Biochemist: The target is a ricin B lectin domain-containing protein from Crossiella.

Target sequence: MRNRRTAAAALATGMLMTTMGLLSAGTANAAGDYENVQLVPRHAPTMCMEVVDASTQHAADVRLANCTGGAHQRWDVNHVGGNVYEIRPRHSGDKCLDVAWAGTHSGANVLQANCERRTNQRWWQRETSDGYREFLPTHTGGKCLDVKDAAKTHGTDIIQSGCWGGNNQQWKAVV

Starting minibinder: EDVDVDMNKVKSFEYYDIGDGDFVTIFYQKDKDLPIYVFGNVDDGDLETREITEEEAKKYEKYK

Modelled complex:
Amino acid sequence: MRNRRTAAAALATGMLMTTMGLLSAGTANAAGDYENVQLVPRHAPTMCMEVVDASTQHAADVRLANCTGGAHQRWDVNHVGGNVYEIRPRHSGDKCLDVAWAGTHSGANVLQANCERRTNQRWWQRETSDGYREFLPTHTGGKCLDVKDAAKTHGTDIIQSGCWGGNNQQWKAVV
Amino acid sequence: EDVDVDMNKVKSFEYYDIGDGDFVTIFYQKDKDLPIYVFGNVDDGDLETREITEEEAKKYEKYK
């Protein structure tokens, strides 16, 4: 039987050193937790990950898009234990970023799906530089959330693809 | 078995499909000689994680 831990970061981790005054840098997230953020790829920093057409449906596609500030382009990244995260679009309420059909290959599509607590809806984060990180689905150990072909155009597919260190696999959480 | 994978401390990894939806990922750490074994299944959300020896990790190479 696997031992489950609720590893919610202790509220007072102490890693944020500034406690002077009320300015609280808006970085009250536990390491790697983000609320109501845009996810912006490093290769195309004016673009955002979004759920197509702001759909609230299971299996709605996810794509790269011009940033608009809409809730379908805003995400919560929430720790679920073991340094593993769920990524949820804010507009739909109960959906999770999902690698379709738990596909394990490069090119597997990424979409929003009903949250089912499955390894293809759960992600590790790996920091790179300048506030960017890779998101790696836990049902595979070597794949990354990826903007297909490093394209920069509105409507570009978002997929799982082998991690290779490219800017199209590095994402910044923007408040 | 309460080992969390810190991806920032991982230097390399090997993924093994061991059948029936089960997978093993072995994470080799930058500053520690004990790899981290991660076991899971594509139909489940739970991961088993623990430090193992390099000798134990090599036993999974047969799935490559």

Structural biologist: Every structure and binding outcome here is computed rather than measured.

Biochemist: If we introduce Phe13Asn and Leu47Tyr, should we expect the binder to improve?

Structural biologist: No, expect a decline. Phe13, on the binder's first strand, lies against target Gly141 and Gly142, while Leu47, in a binder loop, meets target Thr119 and Thr138. The mutant cannot be placed reliably, and neither substitution can be blamed alone. The starting sequence remains the working design.

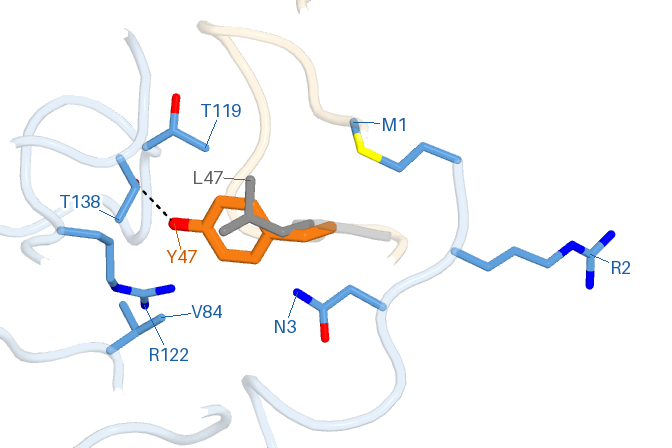
Leu47Tyr near target Val84, Thr119 and Thr138, with the old side chain gray, the new one orange and target residues blue. Here and below, any dashes link polar atoms that lie close in one sampled model; only those that persist from model to model count as bonds in the text.

Biochemist: Would the Tyr15Leu mutant be preferred over the working design?

Structural biologist: No, the working design is predicted to bind better. Its Tyr15, also on the first strand, rests against target Thr140 and Gly141. Leucine may cover that surface less well than a broad ring, though the mutant's position is uncertain.

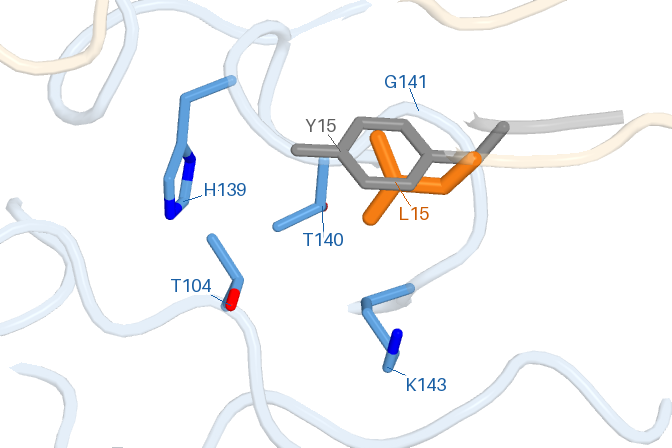
Tyr15Leu near target Thr104, Thr140 and Gly141.

Biochemist: Should I prioritize Asn8Asp with Leu47Tyr when choosing binders to make?

Structural biologist: No, predicted binding falls sharply. The binder's loop residue Asn8 touches target Glu127 and hydrogen-bonds to its backbone. Aspartate could be repelled by that glutamate, but there is no dependable model of the complex, and Leu47Tyr may contribute too.

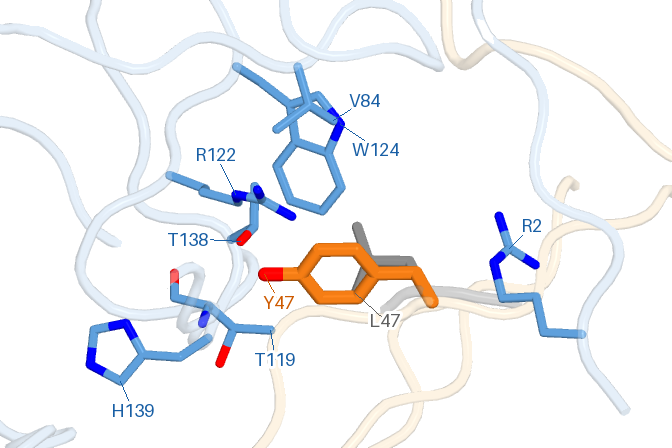
Leu47Tyr overlaid on the working design's pose, near target Thr119, Trp124 and Thr138.

Biochemist: Tell me plainly whether Tyr15Gln with Leu47Phe helps or harms binding.

Structural biologist: It harms predicted binding badly. The binder loses a ring beside target Thr140 and Gly141 and gains one where leucine fits against target Thr119 and Thr138. Lost packing or crowding could be responsible, but the new contacts are unresolved.

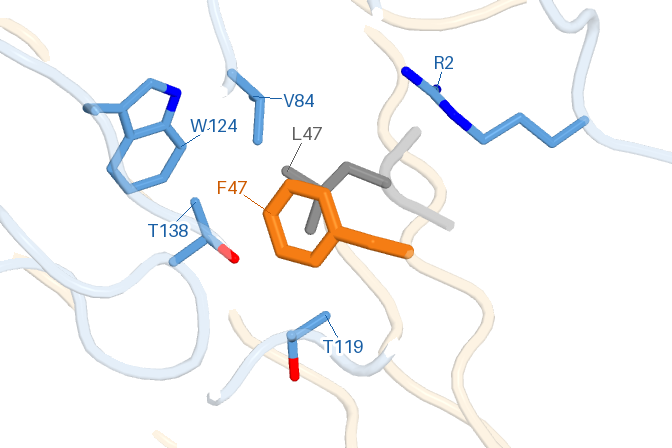
Leu47Phe overlaid on the working design's pose, near target Thr119, Trp124 and Thr138.

Biochemist: Is Val5Tyr with Gln29Arg predicted to improve on the working design?

Structural biologist: Yes, by a wide margin. In its binder loop, Tyr5 keeps valine's backbone hydrogen bond to target Asn83, and adds packing against that residue and a hydrogen bond to target Trp124. Binder position 29, on the second strand, makes no lasting contact before or after.

Elsewhere, binder Asn8 gains a hydrogen bond to target Glu127, and the binder's Val10 backbone and Phe13 both engage target Arg126. Binder Asp4 leaves target Gly82, and binder Asp43 loses its backbone bond to target Arg118. Tyrosine looks the likelier cause, though this pair cannot establish that. Both substitutions enter the working design.

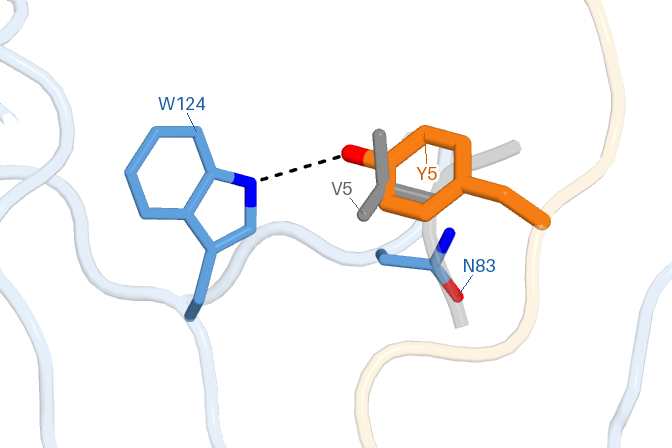
Val5Tyr with target Asn83 and Trp124.

Biochemist: Could Asp43Gly boost affinity for the target?

Structural biologist: No, it is expected to reduce it greatly. The binder's Asp43 sits in a loop and forms a salt bridge with target Arg118. Glycine removes the side chain and may make the loop too flexible, but without a trustworthy pose the cause stays open.

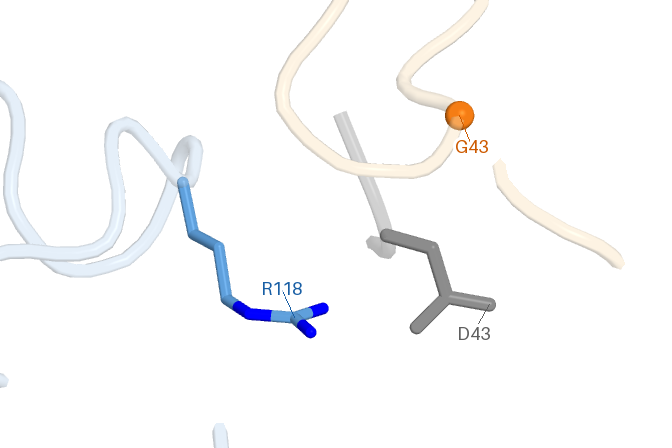
Asp43Gly overlaid on the working design's pose, beside target Arg118.

Biochemist: If we introduce Phe23Leu and Phe27Leu, should we expect an improvement?

Structural biologist: No, expect a steep decline. Both are on the binder's second strand, Phe23 against target Thr119, Thr138 and His139, and Phe27 against target Trp124. Leucine is still hydrophobic but may fill one of these sites poorly. The mutant has no convincing placement to suggest which.

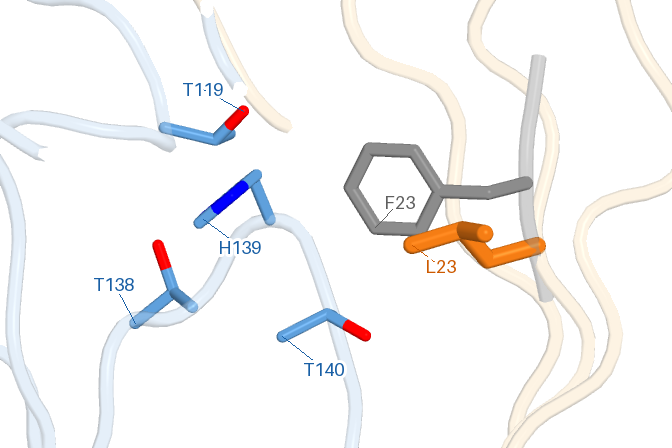
Phe23Leu overlaid on the working design's pose, near target Thr119, Thr138 and His139.

Biochemist: Would Asp43Asn be preferred for engaging the target?

Structural biologist: No, predicted binding is about equal, so aspartate stays. The salt bridge to target Arg118 dwindles to a glancing contact, and binder Met7 leaves target Arg126. The charge therefore seems dispensable. Asparagine, being close to aspartate in shape, may preserve the loop where glycine does not.

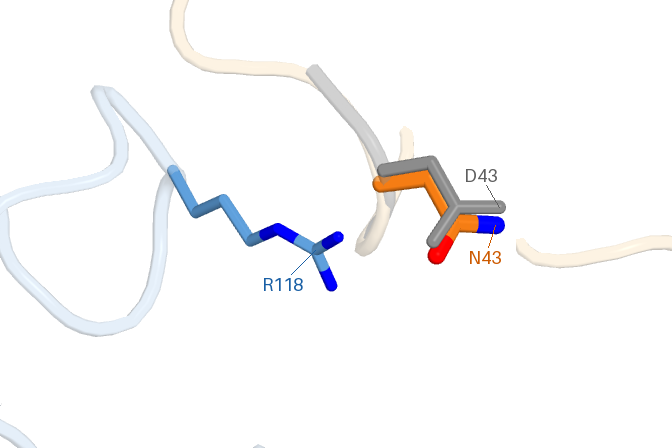
Asp43Asn beside target Arg118.

Biochemist: Should I put Asp43Ser with Leu47Tyr high on my list?

Structural biologist: No, move it down, as computed binding drops a long way. Binder Ser43 trades the salt bridge for a backbone hydrogen bond to target Arg118. Binder Tyr47 gives up leucine's contact with target Trp124, touches target Val84, Thr119 and Thr138, and hydrogen-bonds to the last. Binder Asp46 loses its salt bridge to target Arg122, and binder Met7 its contact with target Arg126. Every mutant carrying Leu47Tyr fares poorly, which casts suspicion on the larger ring, but it never appears alone.

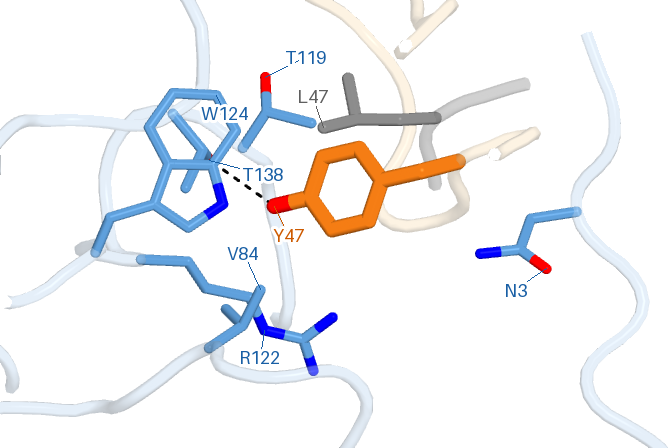
Leu47Tyr among target Val84, Thr119, Trp124 and Thr138.

Biochemist: Plainly, does Phe23Tyr help or harm?

Structural biologist: It does considerable harm in the prediction. Binder Tyr23 still lies against target Thr119 and His139, and hydrogen-bonds to Thr119 and the target's Thr138 backbone. However, packing against Thr138 goes, as does the backbone bond between binder Asp44 and target Thr119. Accommodating the hydroxyl apparently costs more than its hydrogen bonds repay.

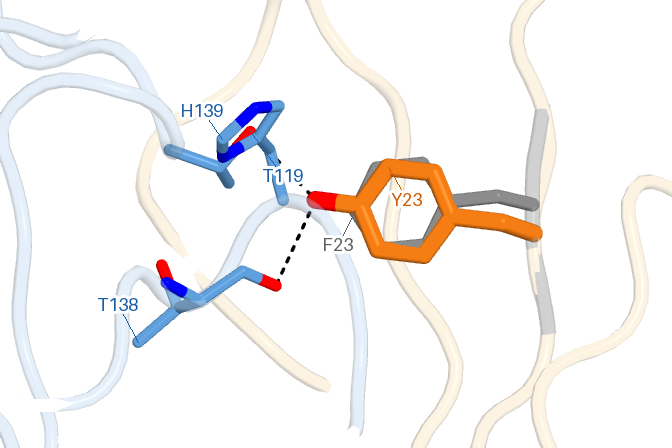
Phe23Tyr with target Thr119, Thr138 and His139.

Biochemist: Is Phe13Tyr predicted to be an improvement?

Structural biologist: No, a large step backward. Binder Phe13 nestles among target Arg126, Leu136, Gly141 and Gly142, whereas tyrosine retains only Leu136 and Gly142. The polar tip may keep the ring from seating fully.

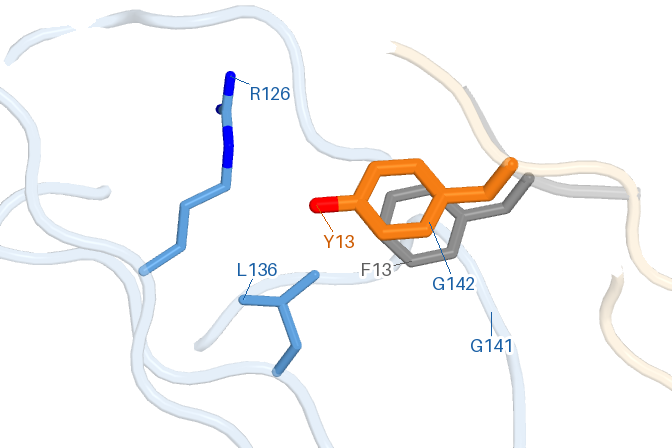
Phe13Tyr with target Arg126, Leu136, Gly141 and Gly142.

Biochemist: Could Asp44Leu strengthen binding?

Structural biologist: No, modelled binding is much weaker. The binder's loop residue Asp44 hydrogen-bonds to target Thr119, backbone to backbone, while leucine merely grazes target Arg118. The binder shifts, and its Asp43 loses the salt bridge to that arginine. Aspartate may support the loop shape that backbone pairing requires.

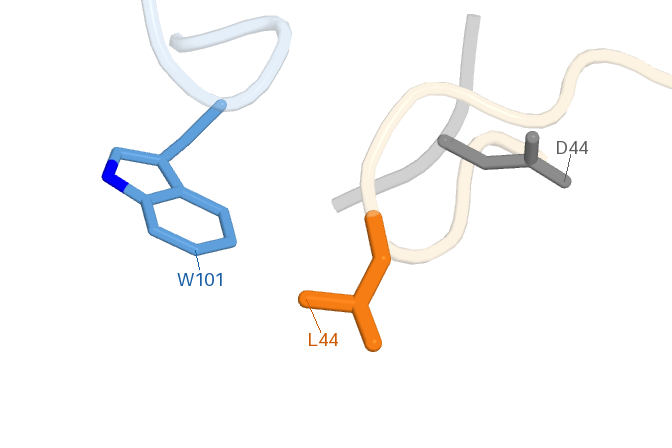
Asp44Leu near target Trp101, with the earlier binder overlaid on the new pose.

Biochemist: If we revert with Tyr5Val, should we expect the binder to improve?

Structural biologist: No, expect a major decline. Binder Val5 keeps the backbone bond to target Asn83 and touches target Trp124, but loses the Asn83 packing and the Trp124 hydrogen bond. Although binder Asp4 regains target Gly82, binder Val10 and Phe13 release target Arg126, and binder Asp46 releases target Arg122. Since the binder still carries Arg29, this isolates Tyr5 as important to the earlier gain.

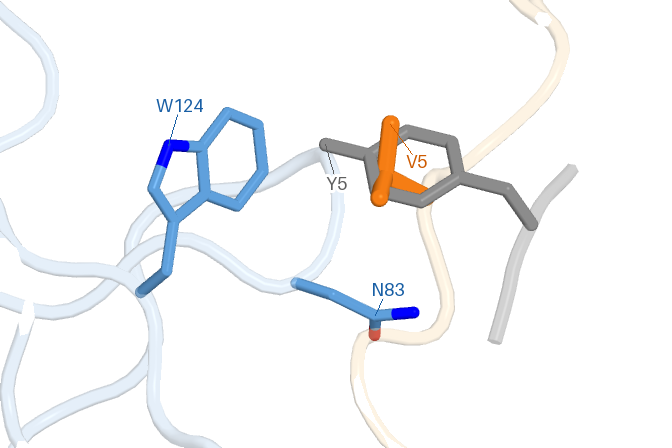
Tyr5Val with target Asn83 and Trp124.

Biochemist: Would the Phe27Met mutant be preferred over the working design?

Structural biologist: Yes, it is predicted to bind better. Binder Phe27 leans on target Trp124, while methionine only brushes it, so the contacts do not explain the gain. A flexible side chain might let its neighbors settle more comfortably. Met27 joins the working design.

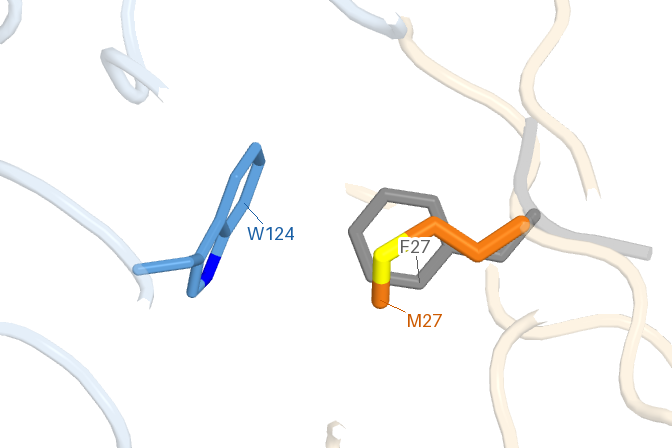
Phe27Met beside target Trp124.

Biochemist: Should I prioritize Tyr15His with Gly45Tyr?

Structural biologist: No, expected binding falls steeply. Binder His15 keeps target Thr140 but loses target Thr104. In the binder loop, Tyr45 retains the backbone pairing with target Arg117 and lies against it and target Arg122, but loses glycine's backbone bond to Arg122. The binder's Asp46 salt bridge also goes, along with packing of binder Phe23 against target Thr138. Target Trp124 gains binder Met27 but loses binder Leu47. A bulky replacement for glycine may distort the loop, though histidine could share the blame.

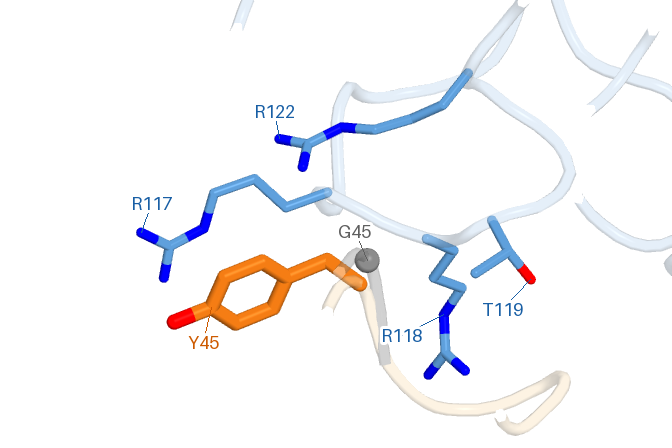
Gly45Tyr with target Arg117, Arg118, Thr119 and Arg122.

Biochemist: Tell me whether Asp6Ser with Val42Tyr helps or harms.

Structural biologist: It severely harms predicted binding. Both sit in binder loops, where Asp6 scarcely reaches target Asn29 and Val42 rests against target Ala102. Tyrosine might be too large there, but the mutant's placement is unreliable and the two effects cannot be separated.

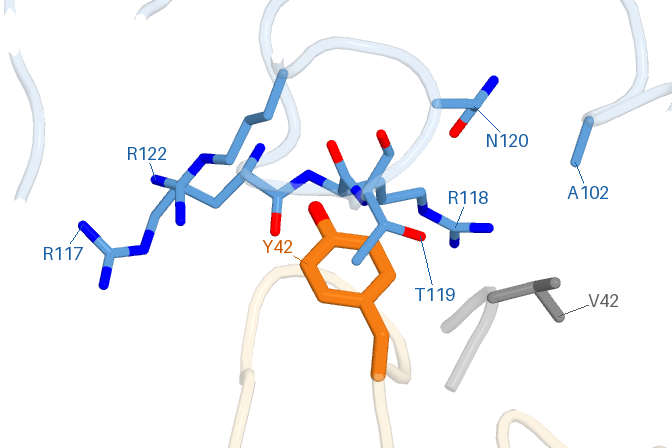
Val42Tyr overlaid on the working design's pose, near target Ala102, Arg118 and Asn120.

Biochemist: Is Phe13Asp with Met27His predicted to improve on the working design?

Structural biologist: No, it is a big step backward. Binder Asp13 puts a charge where a ring covers target Arg126, Leu136, Gly141 and Gly142, and binder His27 adds polarity near target Trp124. Either could disfavor packing, but no clear bound arrangement emerges.

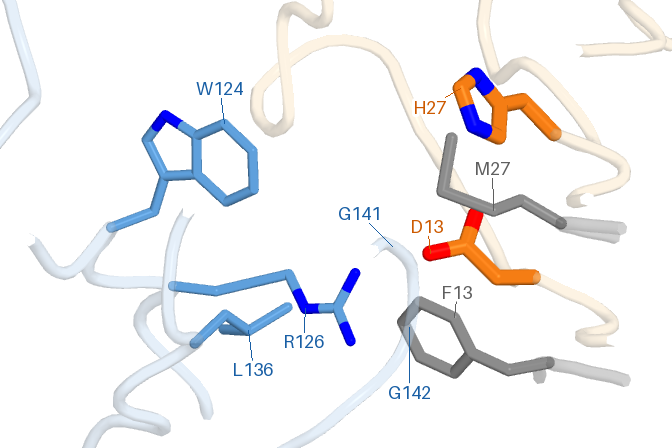
Phe13Asp and Met27His with target Trp124, Arg126, Leu136, Gly141 and Gly142.

Biochemist: Which design comes out best overall?

Structural biologist: The one carrying Val5Tyr, Phe27Met and Gln29Arg. It is predicted to bind far better than the start, with a confidently modelled interface.

Its sequence: EDVDYDMNKVKSFEYYDIGDGDFVTIMYRKDKDLPIYVFGNVDDGDLETREITEEEAKKYEKYK

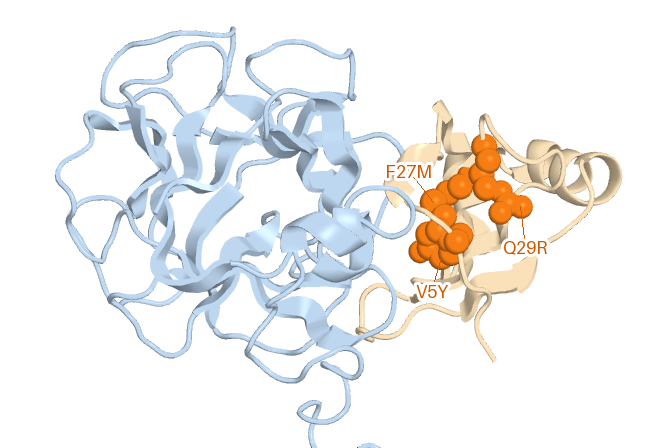
The final complex, with the target pale blue, the binder pale orange and side chains that differ from the start as orange spheres.

Biochemist: What does this target want from a binder?

Structural biologist: The predictions favor tyrosine at binder position 5, spanning target Asn83 and Trp124, and phenylalanine at 13 and 23, where even an added hydroxyl is costly. They prefer tyrosine to leucine at 15, and flexible methionine to phenylalanine at 27. Binder Arg29 has no demonstrated role.

They also favor preserving the binder loop whose backbone bonds to target Arg117, Thr119 and Arg122. That means keeping aspartate at 44, and aspartate or asparagine rather than glycine at 43. On the weaker evidence of paired substitutions, keep neutral asparagine at 8 and avoid aromatic replacements for binder Val42, Gly45 and Leu47. Above all, be wary of new contacts that come at the expense of existing packing and backbone hydrogen bonds.